Side-chain changes in a minibinder against an MmcQ/YjbR family protein

The target was an MmcQ/YjbR family DNA-binding protein from Actinomycetes.

Target sequence: MARARKARESDIDEIALALPRVSKVPGWGGLPSYQVSRKFFVGYRSPRPDAVDAATGERLTDVLVFRVPDEGDKLALVQGDGPWFTTDHFNGYNAVLLRLAHLGELTRDELAEVIVDAWRSQAPKTVVKTWEAERGK

Starting minibinder sequence: LAELISQLFLMLAQTEDALGEADEGADDENETEGGRRRREAMRAMLEARRQRLEQLIEEYEEMLAAMQAAQQ

A model of the two together, with the target as the first chain:
């Protein structure tokens, strides 16, 4: 079935740019990020000392950051069965982390849900309301 | 130092919220030219603040990592 397809990196660009008022711009370390009305909601993170491979101690080079609506949603993702994680540096910032190496553990539909929720959490409420009404047609 | 990093992330989130509010002003059809220039100046200042906060976060992350390594 088509909706069971594994997520892949190109899905991020496709899903995010289909949402209203989204721009793909350089973010942290000049890496790609997606903003809605200039607010970050999804992006790539440069290698940082809090995100390392447990076996080698080397900094991960393939980390993505996704905003989430609140701490409850953050904990649900991190404590679930999926590939989502966080670090102590993100305590108090409603976001979850994901490695590209583990992206295929998600279906495209699961990835889309997280991206849309990230966008909804940062977008102006009127933009979200209009977008959701148009989808209901 | 870890607490300071968390405070910088809070400030970053507040700066991002302010950027969104400034961007909403772009939808005001009755905005004067002076009003547009002031809104755009505010946006530029907030973008610079965001970049500075991101840089500070990165610097403090490296500092914490170095301090933790020195305690080994």
């Amino acid at each position: 079935m088509a909706r069971a397809r594994k997520a892949r990196e190109s899905d991020i660009d496709e899903i995010a740019l289909a949402l209203p008022r989204v721009s793909k711009v350089p973010g942290w370390g000049g890496l790609p990020s997606y903003q809605v009305s200039r607010k970050f909601f999804v992006g790539y993170r440069s290698p940082r000392p809090d995100a390392v491979d447990a076996a080698t101690g080397e900094r991960l080079t393939d980390v993505l950051v996704f905003r989430v609506p609140d701490e409850g949603d953050k904990l649900a993702l991190v404590q679930g069965d999926g590939p989502w994680f966080t670090t102590d540096h993100f305590n108090g910032y409603n976001a979850v982390l994901l490695r590209l190496a583990h992206l295929g553990e998600l279906t495209r539909d699961e990835l889309a849900e997280v991206i849309v929720d990230a966008w909804r959490s940062q977008a102006p409420k009127t933009v979200v309301k209009t977008w959701e009404a148009e989808r209901g047609k | 130092l870890a607490e300071l990093i968390s405070q910088l992330f809070l400030m970053l989130a507040q700066t991002e919220d302010a950027l969104g509010e400034a961007d909403e002003g772009a939808d005001d059809e009755n905005e004067t030219e002076g009003g547009r220039r002031r809104r755009e100046a505010m946006r530029a200042m907030l973008e610079a603040r965001r970049q500075r906060l991101e840089q500070l976060i990165e610097e403090y992350e490296e500092m914490l990592a170095a301090m933790q390594a020195a305690q080994q």

All structures and outcomes described here were computed from models of the binding interface, and none was measured.

The first step put methionine in place of Glu54 on the binder's second helix, and predicted binding strength seemed higher than for the starting design. Both side chains lay against the target's Trp28, but a nonpolar methionine probably suited the indole ring better than a charged glutamate. The variant became the current lead, although binder Phe9 lost its contact with Trp28 and binder Glu47 its salt bridge to target Arg38.

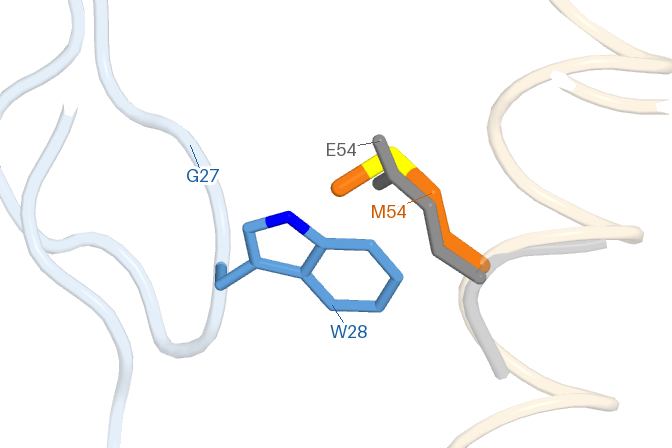
Methionine (orange) in place of the binder's Glu54 (gray), with target residues Gly27 and Trp28 in blue. Throughout, dashed lines are the polar contacts of just the one model drawn; some don't hold up in repeat predictions, and the text doesn't count them.

With glycine in place of Ala13 on the binder's first helix, modelled binding was weaker. The alanine methyl group had rested on target Tyr93, which glycine hardly reached. Among other shifts, binder Arg50 lost its hydrogen bond to the backbone of target Arg38. The missing methyl group and glycine's tendency to loosen a helix were both plausible causes, and Ala13 stayed.

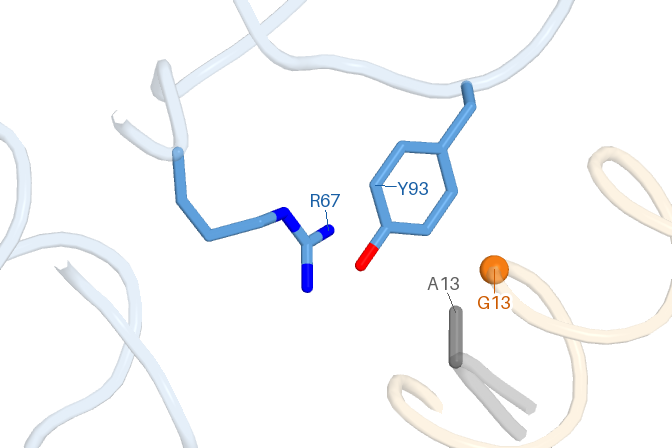
Glycine in place of the binder's Ala13, with target residues Arg67 and Tyr93.

For glutamine in place of Ser6 on the first helix, the predicted outcome was a gain of affinity. Serine had made hydrogen bonds to the target backbone at Asp88 and Asn91. Glutamine kept the bond to Asp88 and lay against Asn91, so its greater length may have filled the space better. Elsewhere, binder Glu16 gained a hydrogen bond to the backbone of target Phe40, and binder Asp23 lost a salt bridge to target Arg21. The change was carried forward.

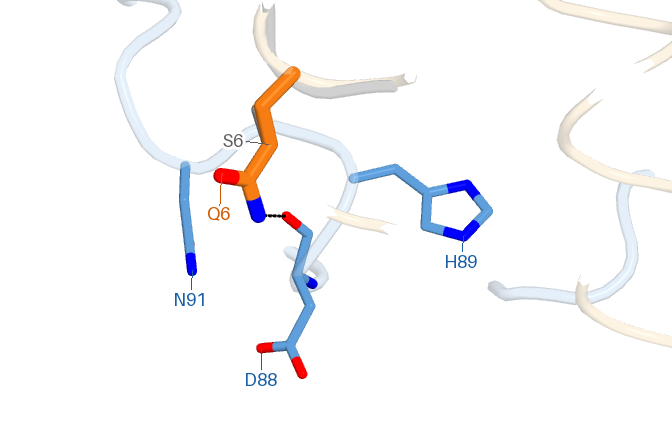
Glutamine in place of the binder's Ser6, with target residues Asp88, His89 and Asn91.

Phenylalanine in place of Asp17 on the first helix was predicted to make the binder far less potent at binding the target. Aspartate had formed a salt bridge with target Lys39, whereas the variant could not be placed reliably on the target. Exchanging the lysine's charge partner for a bulky ring was the likely problem. The current lead kept Asp17.

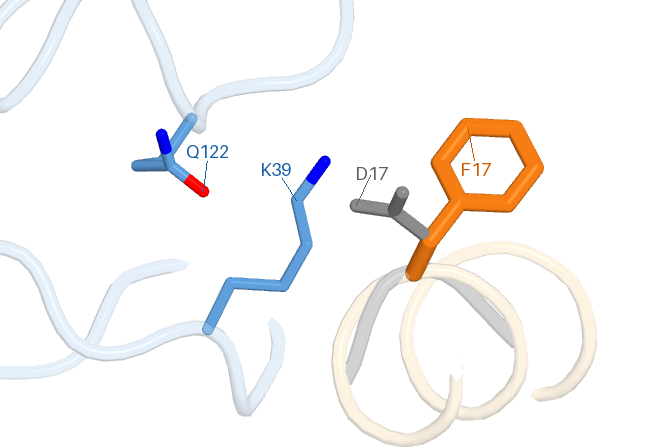
Phenylalanine in place of the binder's Asp17, with target residues Lys39 and Gln122.

Lysine in place of Glu61 on the second helix gave a computed interface that was likely far worse than that of the current lead. Although close to the target's acidic Asp50, glutamate had formed salt bridges with target Arg45 and Arg48, hydrogen-bonded to His89 and touched Pro49. The lysine variant had no dependable binding position. It presumably gave up that network while bringing a positive charge toward the arginines, and it was dropped.

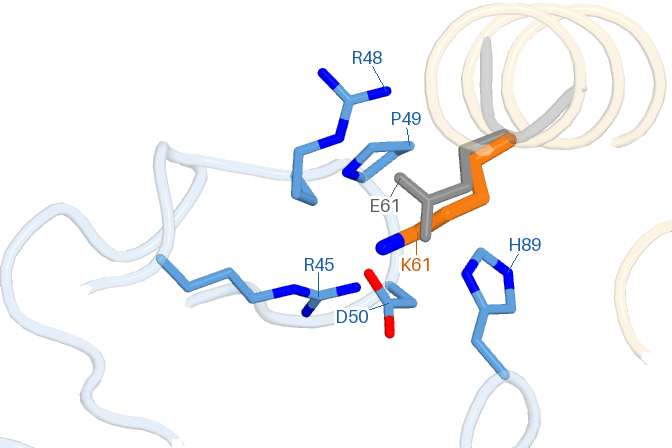
Lysine in place of the binder's Glu61, laid onto the earlier design's pose, with target residues Arg45, Arg48, Pro49, Asp50 and His89.

With tyrosine in place of Glu16 on the first helix, predicted binding strength seemed far lower than for the current lead. Glutamate had hydrogen-bonded to the backbone of target Phe40. The variant's placement was too uncertain to assign new contacts, but a large, rigid ring may have been hard to fit so near the target's main chain. Glu16 was retained.

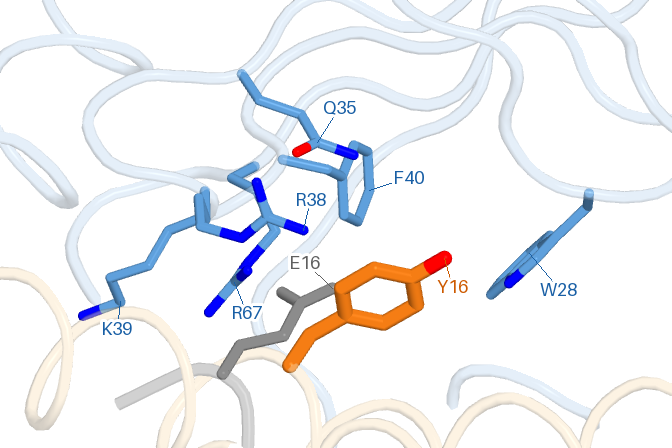
Tyrosine in place of the binder's Glu16, with target residues Trp28, Gln35, Arg38, Lys39, Phe40 and Arg67.

After valine was put in place of Ile5 on the first helix, modelled binding was much weaker. Both residues sat against target His89, and the only contact lost was the distant hydrogen bond from binder Glu16 to target Phe40. Valine, shorter by one carbon, may have covered the histidine less well, but the contacts did not explain so large a loss. Ile5 stayed.

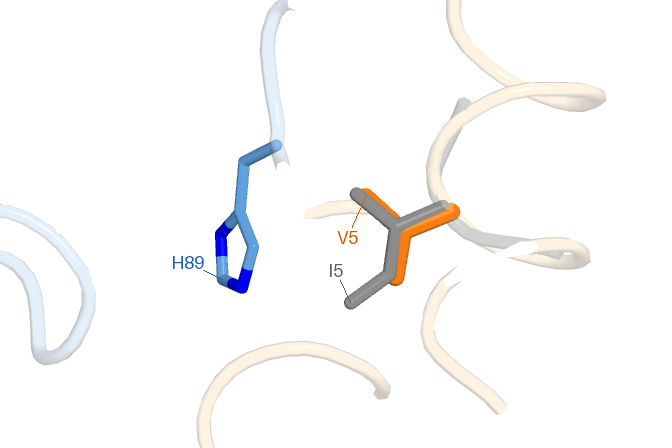
Valine in place of the binder's Ile5, with target residue His89.

The next step put alanine in place of Phe9 on the first helix, and the prediction was a large loss of affinity. The phenyl ring had nestled among the target's His89, Phe90 and Tyr93, and without it no trustworthy arrangement of the complex emerged. A methyl group was probably much too small to fill this aromatic patch, so the current lead kept Phe9.

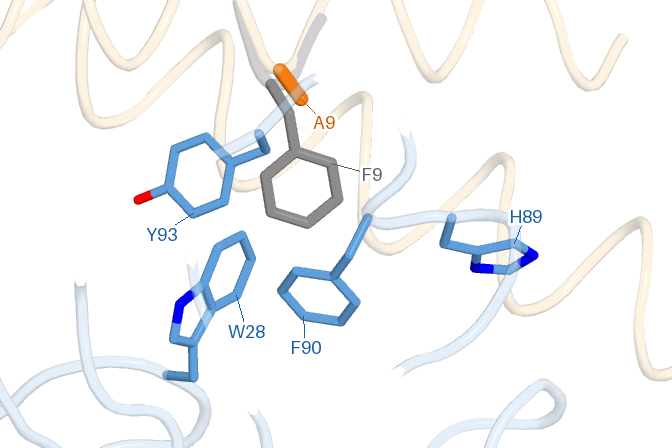
Alanine in place of the binder's Phe9, laid onto the earlier design's pose, with target residues Trp28, His89, Phe90 and Tyr93.

Tryptophan in place of Glu24 on the first helix left the binder's predicted potency about where it was. Glutamate had touched target Pro124, while tryptophan found no consistent partner. This suggested that the proline contact mattered little and that the larger ring had nothing useful to cover. The change was not adopted.

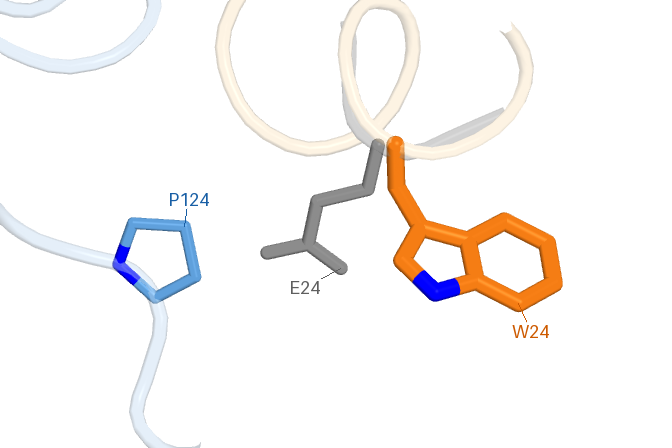
Tryptophan in place of the binder's Glu24, with target residue Pro124.

Glutamate in place of Met54 restored the starting residue, and the computed interface was likely worse than that of the current lead. Contact with target Trp28 persisted. Binder Phe9 regained its own contact with that ring, and binder Glu16 and Asp23 formed salt bridges with target Arg67 and Arg21 respectively, while Glu16 lost its bond to target Phe40. As in the first step, a nonpolar neighbor appeared to suit Trp28 better. Met54 stayed.

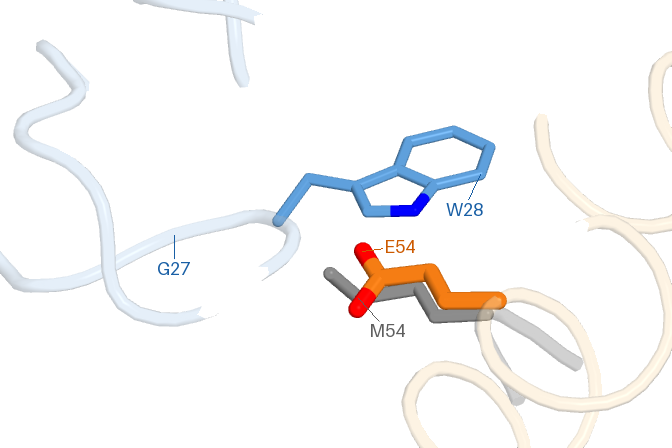
Glutamate in place of the binder's Met54, with target residues Gly27 and Trp28.

For the variant with threonine in place of Glu61, predicted binding strength seemed far below that of the current lead. Where glutamate had engaged the target's Arg45, Arg48, Pro49 and His89, threonine yielded no reliable model of the complex. Because a neutral residue and lysine both fared so poorly, loss of the long acidic side chain was a better shared explanation than charge repulsion alone. Glu61 was kept.

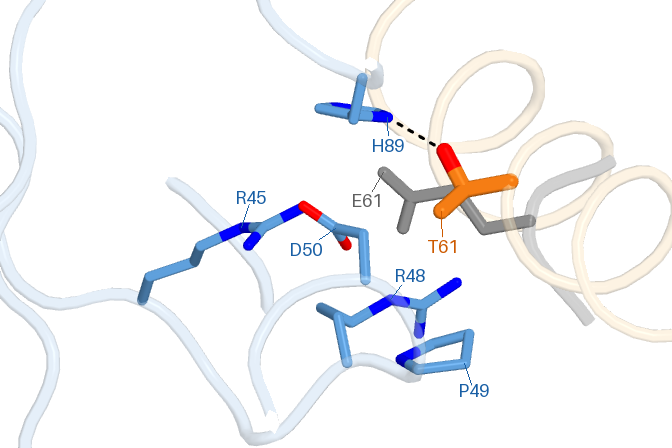
Threonine in place of the binder's Glu61, with target residues Arg45, Arg48, Pro49, Asp50 and His89.

With leucine in place of Glu58 on the second helix, modelled binding was about the same. Either residue lay against target Trp28 and Arg48 and hydrogen-bonded to Arg48 through its own backbone, which required no particular side chain. Binder Gln6 also picked up a contact with target His89. The charge at position 58 thus appeared dispensable, but leucine offered no clear advantage and Glu58 remained.

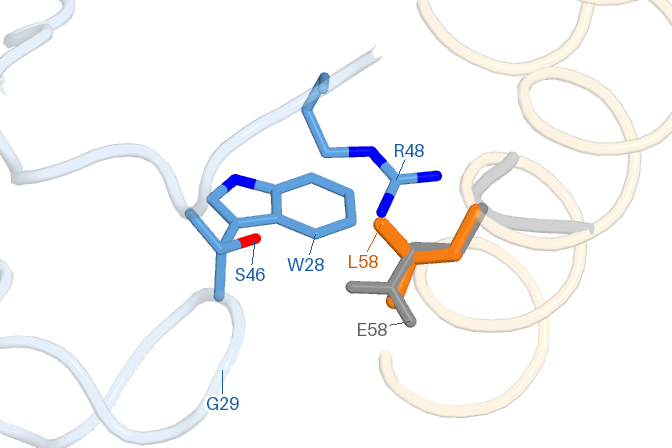
Leucine in place of the binder's Glu58, with target residues Trp28, Gly29, Ser46 and Arg48.

Glutamine in place of Arg50 on the second helix brought a predicted loss of affinity. Arginine had donated a hydrogen bond to the backbone of target Arg38, while glutamine only grazed that residue, probably because it was too short to make the same bond. Binder Glu16 also switched from target Phe40 to Arg67 and Tyr93, and binder Glu24 left target Pro124. The current lead kept Arg50.

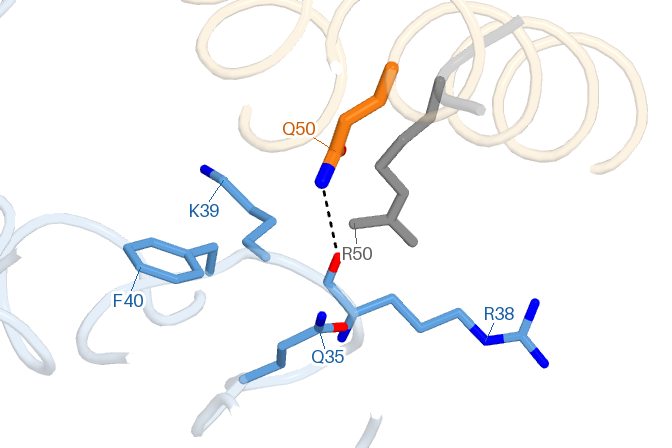
Glutamine in place of the binder's Arg50, with target residues Gln35, Arg38, Lys39 and Phe40.

Leucine in place of Ala2, at the start of the first helix, was predicted to make the binder more potent at binding the target. Alanine had made no lasting contact, whereas leucine reached target Asp88 and His89. It probably extended the nonpolar cover that binder Ile5 and Phe9 already gave the histidine. Although binder Gln6 lost its contact with target Asn91, the change was carried forward.

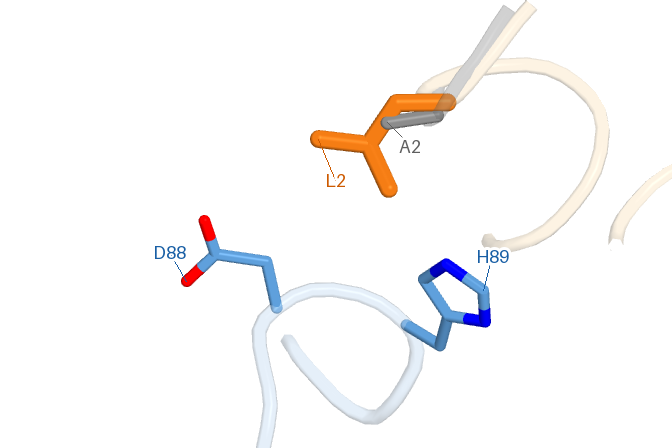
Leucine in place of the binder's Ala2, with target residues Asp88 and His89.

With leucine in place of Arg43 on the second helix, the computed interface was likely better than that of the current lead. The binder's arginine had lain against target Arg38, holding like charges close together. Leucine kept the contact without the charge, and binder Leu19 now met Arg38 as well. Relief of repulsion and nonpolar packing along the target arginine were plausible reasons. This variant became the current lead.

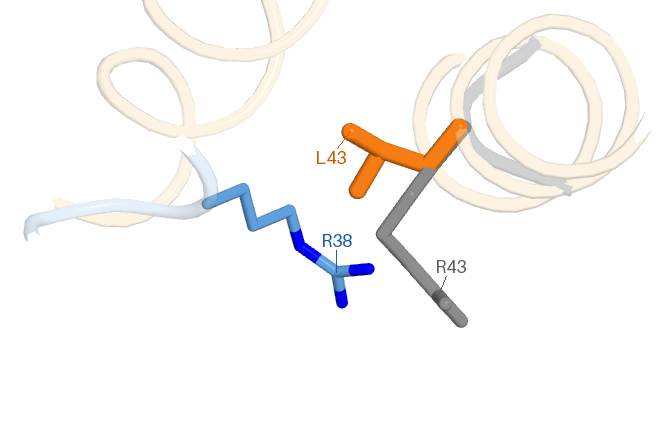
Leucine in place of the binder's Arg43, with target residue Arg38.

For aspartate in place of Glu16, predicted binding strength seemed level with the current lead. In that lead, glutamate only brushed the target's Lys39, Phe40 and Arg67. Aspartate lay against Lys39 and hydrogen-bonded to the Phe40 backbone, and binder Arg50 gained a contact with Phe40, all without a net benefit. Set beside the tyrosine result, this suggested room for either acid but not for a bulky ring. Glu16 stayed.

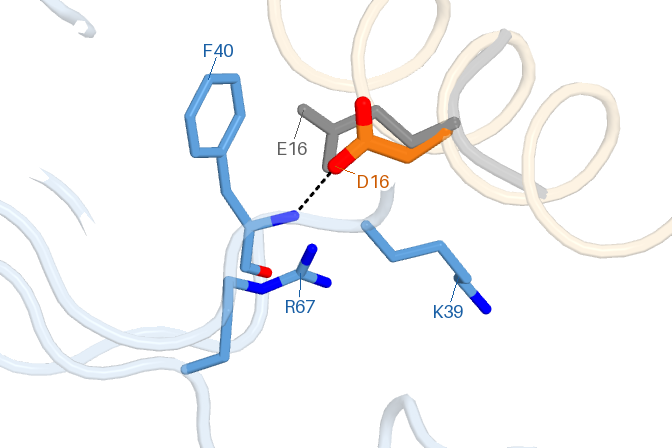
Aspartate in place of the binder's Glu16, with target residues Lys39, Phe40 and Arg67.

After aspartate was put in place of Gly20 on the first helix, modelled binding was weaker. Glycine had only skimmed target Ser37 and Lys39. Aspartate pressed against Lys39 without forming a salt bridge, while binder Asp23 lost contact with Ser37 and binder Glu24 with target Pro124. The added side chain may have crowded a spot where the helix passed close to the target, and it was not kept.

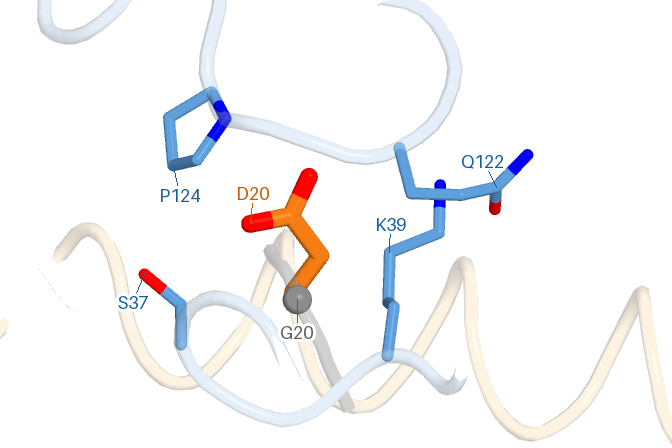
Aspartate in place of the binder's Gly20, with target residues Ser37, Lys39, Gln122 and Pro124.

For glutamate in place of Asp23 on the first helix, the prediction was essentially unchanged affinity. Aspartate had formed salt bridges with target Arg21 and Arg38 and rested against Ser37 and Arg38. Glutamate preserved all but the bridge to Arg21, so either acid appeared adequate beside Arg38. The current lead kept Asp23.

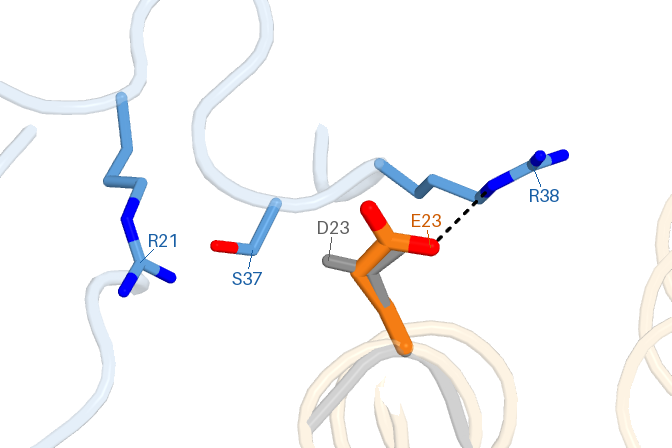
Glutamate in place of the binder's Asp23, with target residues Arg21, Ser37 and Arg38.

Methionine in place of Glu24 was predicted to leave the binder about as potent at binding the target as the current lead. Methionine touched target Pro124, as glutamate had. With acidic, aromatic and flexible nonpolar residues all faring alike, this position seemed to contribute little, and Glu24 remained.

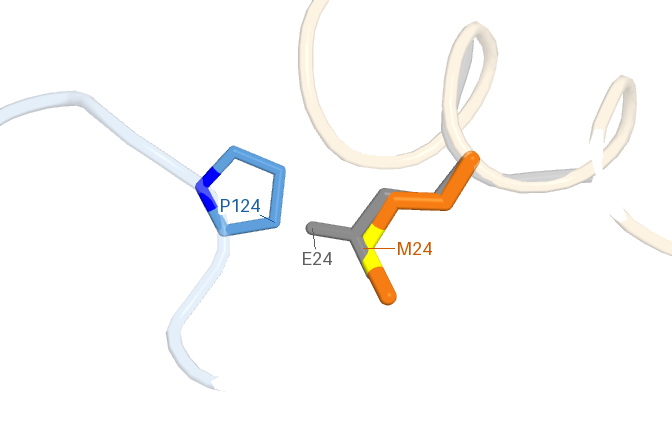
Methionine in place of the binder's Glu24, with target residue Pro124.

The best design overall carried leucine in place of Ala2, glutamine in place of Ser6, leucine in place of Arg43 and methionine in place of Glu54. Its predicted binding was far better than that of the starting design, and its interface was modelled with confidence.

Final minibinder sequence: LLELIQQLFLMLAQTEDALGEADEGADDENETEGGRRRREAMLAMLEARRQRLMQLIEEYEEMLAAMQAAQQ

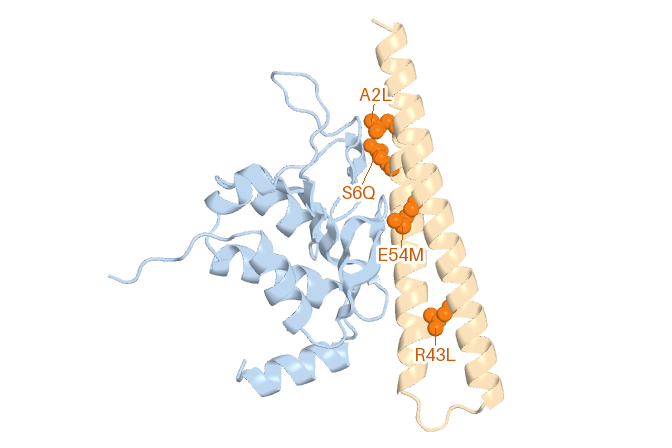
The whole final complex, with the target in pale blue, the binder in pale orange and the side chains that differ from the start as orange spheres.

Taken together, the predictions favored substantial nonpolar side chains against the target's aromatic residues. Binder Phe9 covered target His89, Phe90 and Tyr93, with binder Ile5 and Leu2 adding cover on His89 and binder Ala13 on Tyr93. At binder position 54, methionine was preferred to glutamate beside target Trp28. The target's basic residues generally favored acidic partners, above all binder Glu61 for Arg45 and Arg48 and binder Asp17 for Lys39. Target Arg38 was well served by either acid at binder position 23, leucine at 43 and an arginine at 50 long enough to bond to its backbone. At binder position 6, glutamine was preferred to serine next to the backbone of target Asp88.

The predictions argued against shrinking the binder's Ile5, Phe9, Ala13 or Arg50, removing the acid at 61, placing aromatic rings at 16 or 17, putting aspartate in place of Gly20, or leaving a positive charge at 43. Binder positions 24 and 58 tolerated the changes tried, as did 16 and 23 when one acid replaced the other, but none of those changes improved predicted binding.